Minibinder variants against an Alistipes lipocalin family protein

Target, a lipocalin family protein from Alistipes (possibly one domain of it): MMRLLQYAFLACALLCSSCKKDKDSVPTIEPAVGIEIADFAGEWRLSAWSGGTDLDKEIYLRLNADQTFTLYQNIVSHGFERFDGTFTFDSQSALIRGTYANGTPWGGEYIIGALTENSMQWQMVGTGDIATYTRSVIPDIPLQPASRSGSVPFL

Starting binder, 65 residues: MSLLKRIKLRILRYEKRTADELFDFIILYMERKGYPDGETRRVAWDSVAVQAEFSSMIKEVEAEP

Predicted structure:
């Protein structure tokens, strides 16, 4: 009884948060038009997501000048998961999109903005959710086998 | 710490644990299905913002005198 009421309350909170993600209710970042892949290549850590900064998820992203990427994520008790693949970037729209090595596209497409030497923002097309990435050295994470069937990558 | 601070932390930590369990349930459900769809994935990642909000509230209360 108590747990069911808790989940109902939390589900309502999630639905309210999702409603706030409408395009009209979320600020649009200014696209970093004219940047090149070399400007945002490197290693990054997710430091904020949808306004939340005290994340208890660990998400690291390596973006390479050859248009390959590696994603490391520690989001459940399974430990770190690794995903590899490729991405494309359109400098006129600042749009980045990608495909995992198994052929599955990213779950979202993103506009890159607010790029500085040590920070950038990615805004998800359609939802308006904003990820803040901070340049960070990715820790030494043991090589993982290819992701399990049905794994849920952050991108 | 004061009695009020203890009560606040107990409630917030209970709510945070509930949010953690919901996120884990959504992720495990999608893993069991073998394919994450776009809307279910978006709900999962929106719930991370809820977890972060409770974590921030707990930090704020912990910092109270």
């Amino acid at each position: 009884m108590m747990r069911l009421l808790q989940y109902a309350f939390l589900a309502c909170a999630l639905l309210c948060s999702s409603c706030k993600k409408d395009k009209d209710s979320v600020p649009t970042i200014e696209p970093a038009v004219g940047i090149e892949i070399a400007d945002f290549a490197g290693e990054w850590r997710l430091s904020a997501w949808s306004g939340g900064t005290d994340l208890d998820k660990e998400i690291y992203l390596r973006l390479n000048a050859d248009q390959t990427f590696t994603l490391y994520q520690n989001i459940v008790s399974h430990g770190f998961e690794r995903f590899d693949g490729t991405f494309t970037f359109d400098s006129q729209s600042a749009l980045i999109r990608g495909t995992y090595a198994n052929g599955t596209p990213w779950g979202g497409e993103y506009i890159i903005g607010a790029l500085t030497e040590n920070s950038m923002q990615w805004q998800m097309v359609g939802t308006g959710d904003i990820a803040t990435y901070t340049r960070s050295v990715i820790p030494d994470i043991p090589l993982q086998p290819a992701s399990r069937s049905g794994s849920v990558p952050f991108l | 710490m004061s009695l009020l601070k203890r009560i606040k932390l107990r409630i917030l930590r209970y709510e945070k644990r509930t949010a953690d369990e919901l996120f884990d349930f959504i992720i495990l459900y999608m893993e069991r299905k073998g394919y994450p769809d776009g809307e279910t994935r978006r709900v999962a990642w929106d719930s991370v913002a809820v977890q972060a909000e409770f974590s921030s509230m707990i930090k704020e209360v912990e910092a109270e005198p």

The binder meets the target with two helices. Helix 1 lies against the target's helical residues Q6, Y7 and L10 and its loop residues I75 and V76. Helix 2 runs past the target's strand residue W49, the loop from G52 to K57, and the tail from V152 to L155. All structures and outcomes here are computed predictions, untested by experiment. Each candidate adds one binder mutation to the running best, initially the starting design.

What does W45V do in helix 2? It is predicted to destabilize the complex greatly. The binder's W45 packs against target W49, I75, V152, P153 and F154 and makes a backbone hydrogen bond to W49. With valine, the binder cannot be placed reliably, which suggests that a small branched side chain cannot replace a flat ring here.

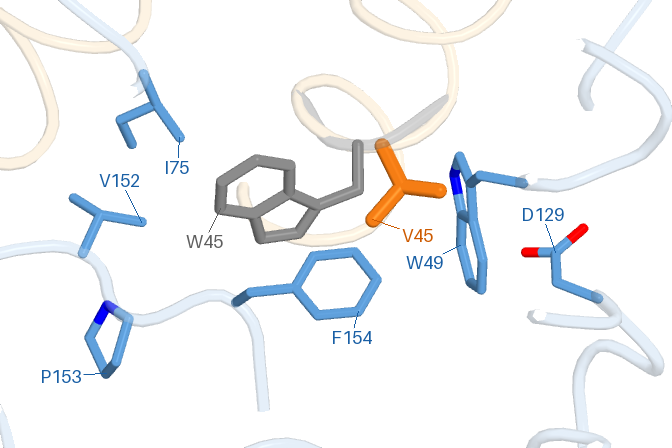
W45V overlaid on the earlier pose near target W49, I75 and F154, with the old side chain gray, the new one orange and target residues blue. These views use one predicted model apiece and draw its polar contacts as dashes; the text counts only contacts that most of the models share.

How does F54Y, also in helix 2, fare? It scores above the starting design and becomes the running best. Neither ring keeps a steady contact with the target. Binder E31 gains packing against target G150, but the contacts do not show how the added hydroxyl helps.

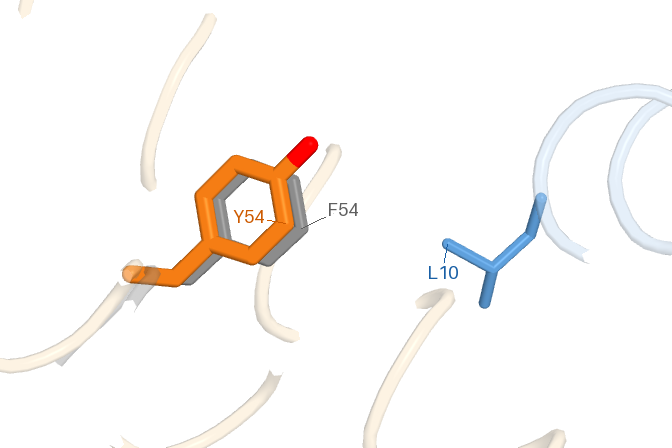
F54Y with target L10.

With Y54 carried forward, what follows from R41D in helix 2? Predicted affinity is far lower. The arginine lies against target G107 and hydrogen-bonds to the backbone of target F154 and L155, while the mutant has no dependable pose. Aspartate probably lacks the reach and the hydrogen-bond donors to hold this tail.

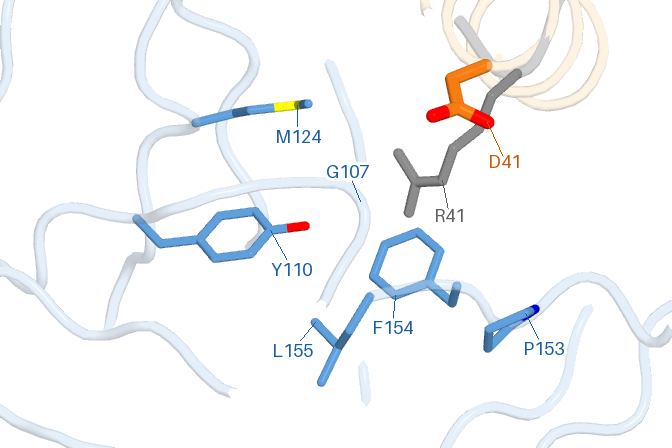
R41D overlaid on the earlier pose near target G107, F154 and L155.

Does A52L in helix 2 help or hurt? It is expected to hurt badly. Alanine sits against target loop residues G52 and L55, and with leucine the binder's placement becomes uncertain. The helix likely passes too close to the loop to fit much more than a methyl group.

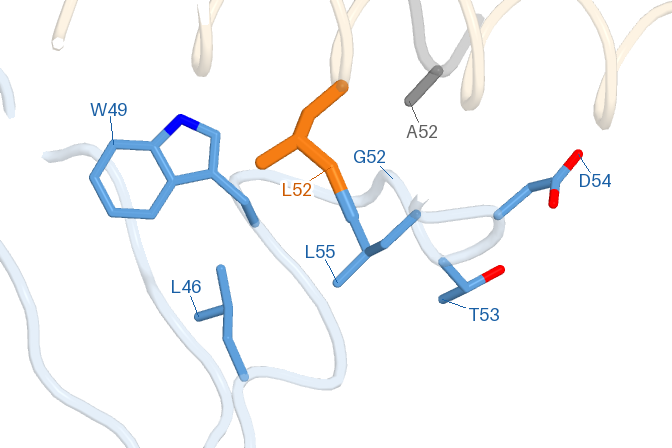
A52L with target W49, G52 and L55.

What happens with W45H? This candidate scores far above the running best and takes its place. Histidine keeps the backbone hydrogen bond to target W49 and the packing against W49 and F154, gives up target I75, and adds a hydrogen bond to the F154 backbone. A compact ring with polar nitrogens seems to suit a spot that offers both aromatic neighbors and an available backbone group.

The binder also shifts, so helix 1 may supply part of the gain. Its D20 trades a close approach to the like-charged target D56 for a salt bridge with target K57. Binder L22 and D24 now meet target Y7 and V76, respectively, while binder F23 leaves target K57 and I75.

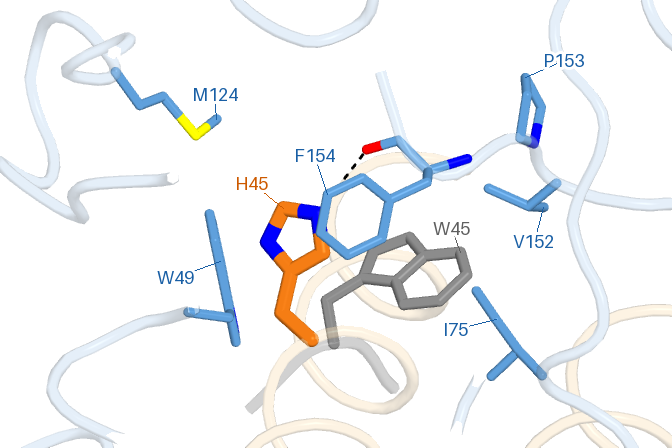
W45H with target W49, I75 and F154.

With H45 and Y54 both in place, what does D24N do in helix 1? Predicted affinity is about the same, and the mutation is not kept. Aspartate packs against target V76 and hydrogen-bonds to the side chain and backbone of target S77. Asparagine retains only the packing, and binder V48 loses target I75. Apparently neither the charge nor those hydrogen bonds are essential.

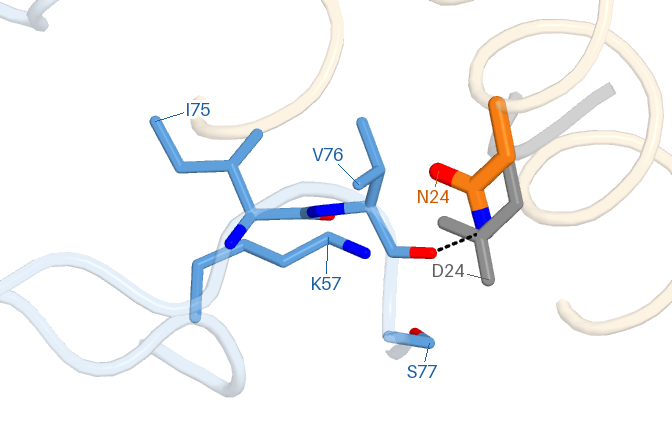
D24N with target I75, V76 and S77.

How does Y14Q in helix 1 compare? It scores far below the running best. The tyrosine only grazes target Q6, yet the glutamine variant has no reliable placement. So slight a contact does not explain the loss.

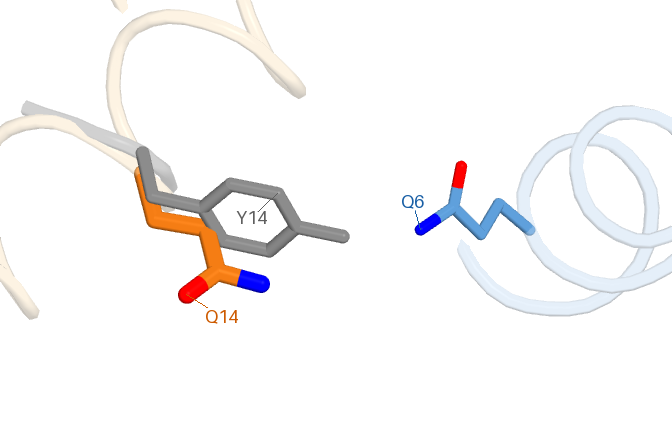
Y14Q overlaid on the earlier pose beside target Q6.

What is the effect of D37K in helix 2? The candidate scores about level with the running best, which stands. Lysine rests against target V152 as aspartate does, although binder R41 loses its packing with target L155. The sign of the charge appears to matter little here.

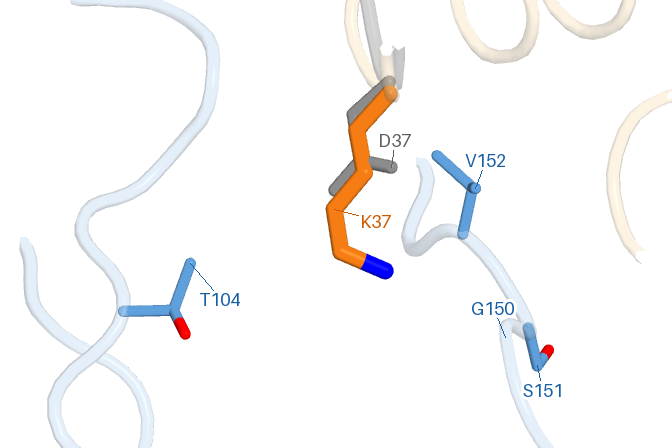
D37K with target T104, S151 and V152.

And D37W, at the same position? It is predicted to destabilize the complex. Tryptophan keeps target V152 and adds packing against target Y100, T104 and P153. Meanwhile, binder R41 gains a hydrogen bond to the backbone of target G107 but loses its bond to the P153 backbone and its packing with L155. The bulky ring may disturb the arginine's hold on the target's tail, costing more than the extra contacts return.

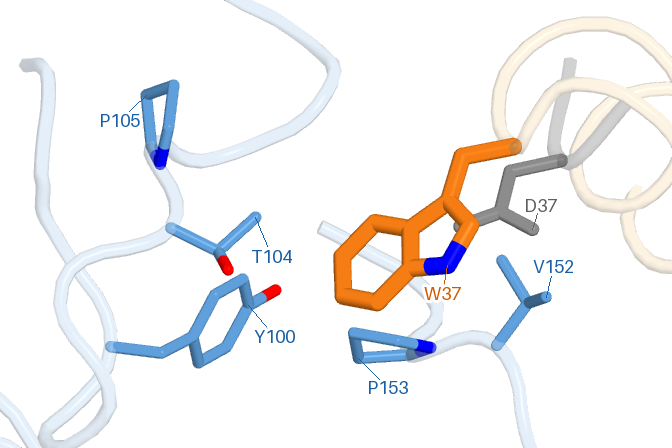
D37W with target Y100, T104, V152 and P153.

Where does Y29L in helix 1 rank? It roughly ties with the running best and is not carried forward. Neither side chain contacts the target consistently. The pose shifts and binder L22 loses target Y7 and L10, with no evident net cost.

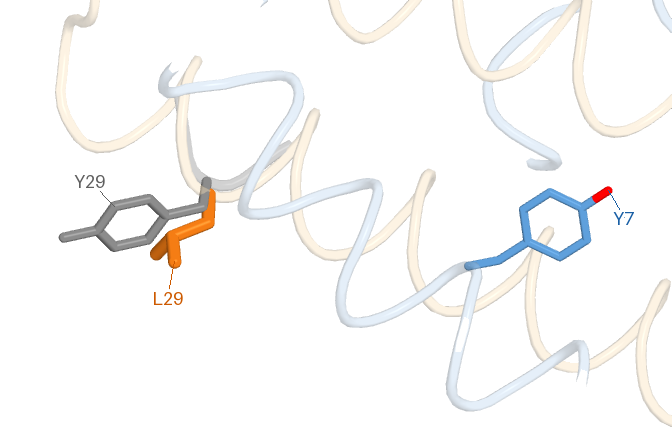
Y29L with target Y7.

What comes of D37L? Predicted affinity is essentially unchanged, so D37 stays. Where aspartate packs against target V152, leucine only brushes V152 and T104. Position 37 thus accepts acidic, basic and moderately sized nonpolar residues, which points to bulk as the likely trouble with tryptophan.

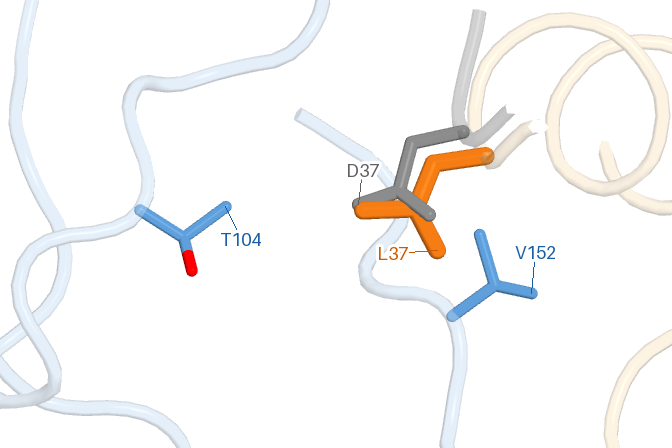
D37L with target T104 and V152.

How does the complex respond to D46H in helix 2? It is predicted to be strongly destabilized. In the running best, the aspartate makes only a glancing contact with target S18, but histidine leaves the binder without a trustworthy pose. The larger ring or the lost charge could be responsible, and the contacts do not settle the matter.

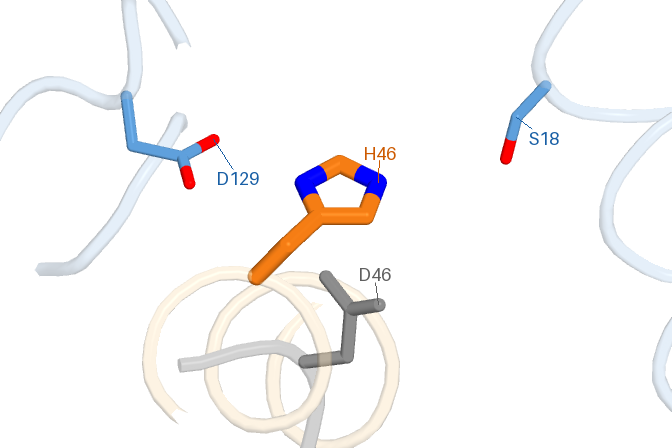
D46H with target S18 and D129.

What does I26V change in helix 1? It is expected neither to help nor to hurt, and I26 is retained. Isoleucine lightly touches target Y7 and A11, whereas valine, one carbon smaller, has no lasting contact. Those light touches probably contribute little.

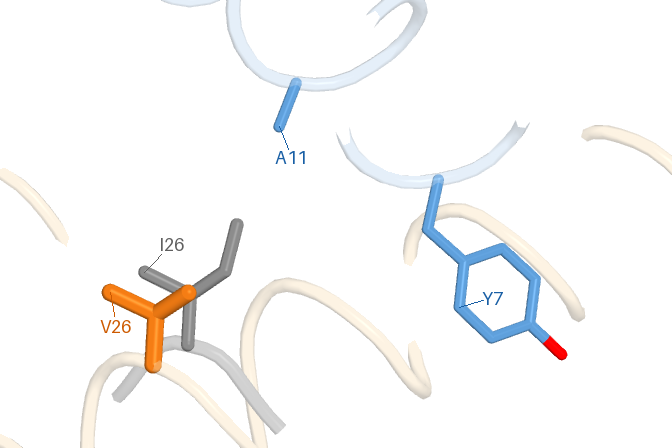
I26V with target Y7 and A11.

What is the outcome of Q51R in helix 2? Predicted affinity falls far below that of the running best. Glutamine packs against target K57, and the arginine variant cannot be positioned with confidence. A long, positive side chain beside that lysine plausibly brings repulsion, crowding or both.

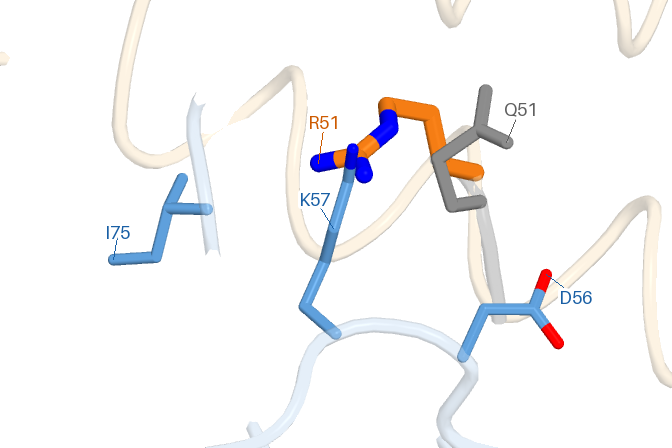
Q51R overlaid on the earlier pose near target D56 and K57.

How about Q51V? It scores about the same as the running best, which keeps Q51. Valine maintains the packing with target K57 and adds target D56, while binder L22 loses target L10. The glutamine amide therefore seems dispensable, consistent with arginine's charge or length being the problem.

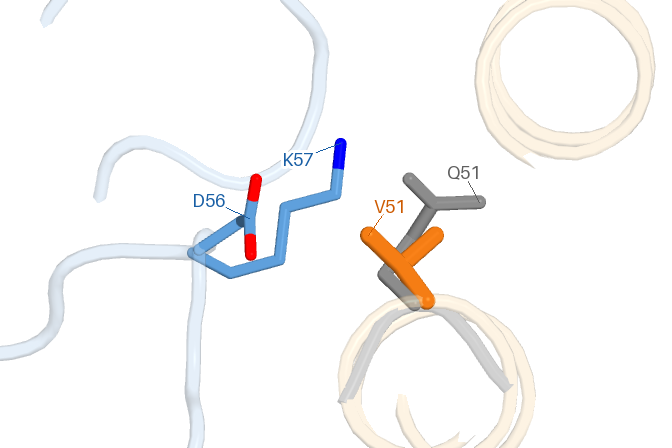
Q51V with target D56 and K57.

What does A49M do in helix 2? It is expected to hurt severely. Binder A49 just reaches target W49, and with methionine no convincing pose emerges. Alanine may be useful mainly for being small, allowing the helix to lie close to the target's tryptophan.

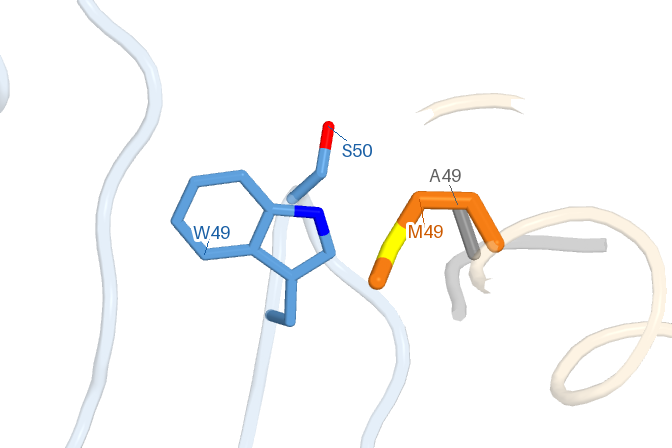
A49M overlaid on the earlier pose beside target W49 and S50.

How does A52R fare? It scores far below the running best. Alanine's fit against target G52 and L55 gives way to an uncertain placement of the binder. Although target D54 and D56 offer negative charges in the same loop, arginine fares like leucine, so size is the likely limit.

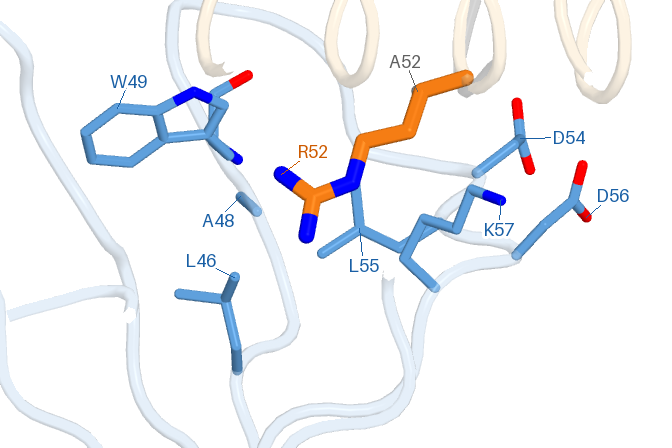
A52R overlaid on the earlier pose near target D54, L55 and D56.

What happens with D24Q? Predicted affinity is much lower. Glutamine loses aspartate's packing against target V76 and its hydrogen bonds to target S77, which it now merely skims. Binder R41 gains a hydrogen bond to the backbone of target L155, but binder D37 leaves target V152, binder R42 loses its salt bridge to target D129, and binder S56 loses its hydrogen bond to target D54. Since asparagine is tolerated without the charge or the S77 bonds, glutamine's extra length is the more probable cause.

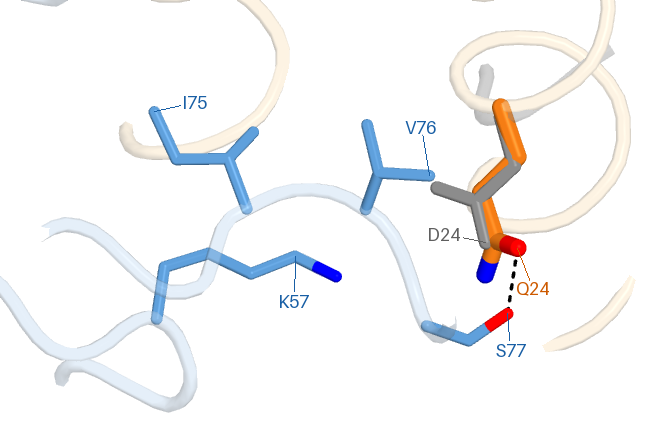
D24Q with target V76 and S77.

The best design overall carries W45H and F54Y and scores far above the start: MSLLKRIKLRILRYEKRTADELFDFIILYMERKGYPDGETRRVAHDSVAVQAEYSSMIKEVEAEP

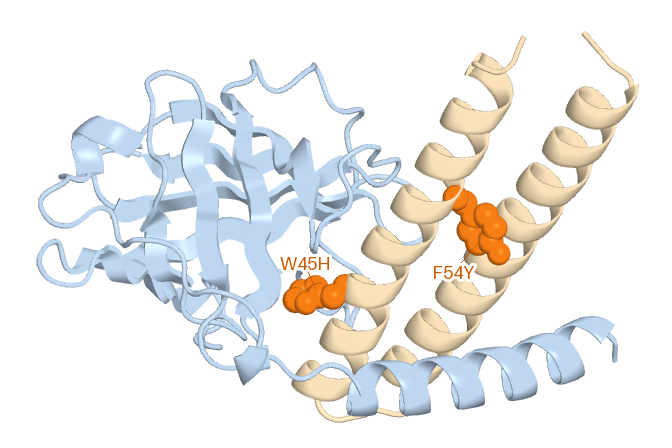
The whole final complex, with the target pale blue, the binder pale orange, and binder H45 and Y54 as orange spheres.

The predictions favor a binder whose helix 2 fits closely against target W49 and the target's tail. At binder position 45 they prefer histidine, a compact ring that can both pack and hydrogen-bond, over tryptophan and especially valine. At 41 they favor arginine, which reaches the tail's backbone, over aspartate, and at 49 and 52 they favor small alanines. Binder Y14, D46 and Y54 are also preferred to the alternatives tried, for reasons the contacts leave open.

Around this center, the predictions favor a short aspartate or asparagine at binder position 24, against target V76, and glutamine or valine at 51, against target K57. The modelled interface also has salt bridges from binder K16, D20, E31, R42 and K59 to target D56, K57, R148, D129 and D54, respectively, though no candidate mutates these residues. Binder positions 26, 29 and 37 allow some variation. The changes to avoid are large side chains at 49 and 52, tryptophan at 37, glutamine at 24, and arginine at 51 beside the target's lysine.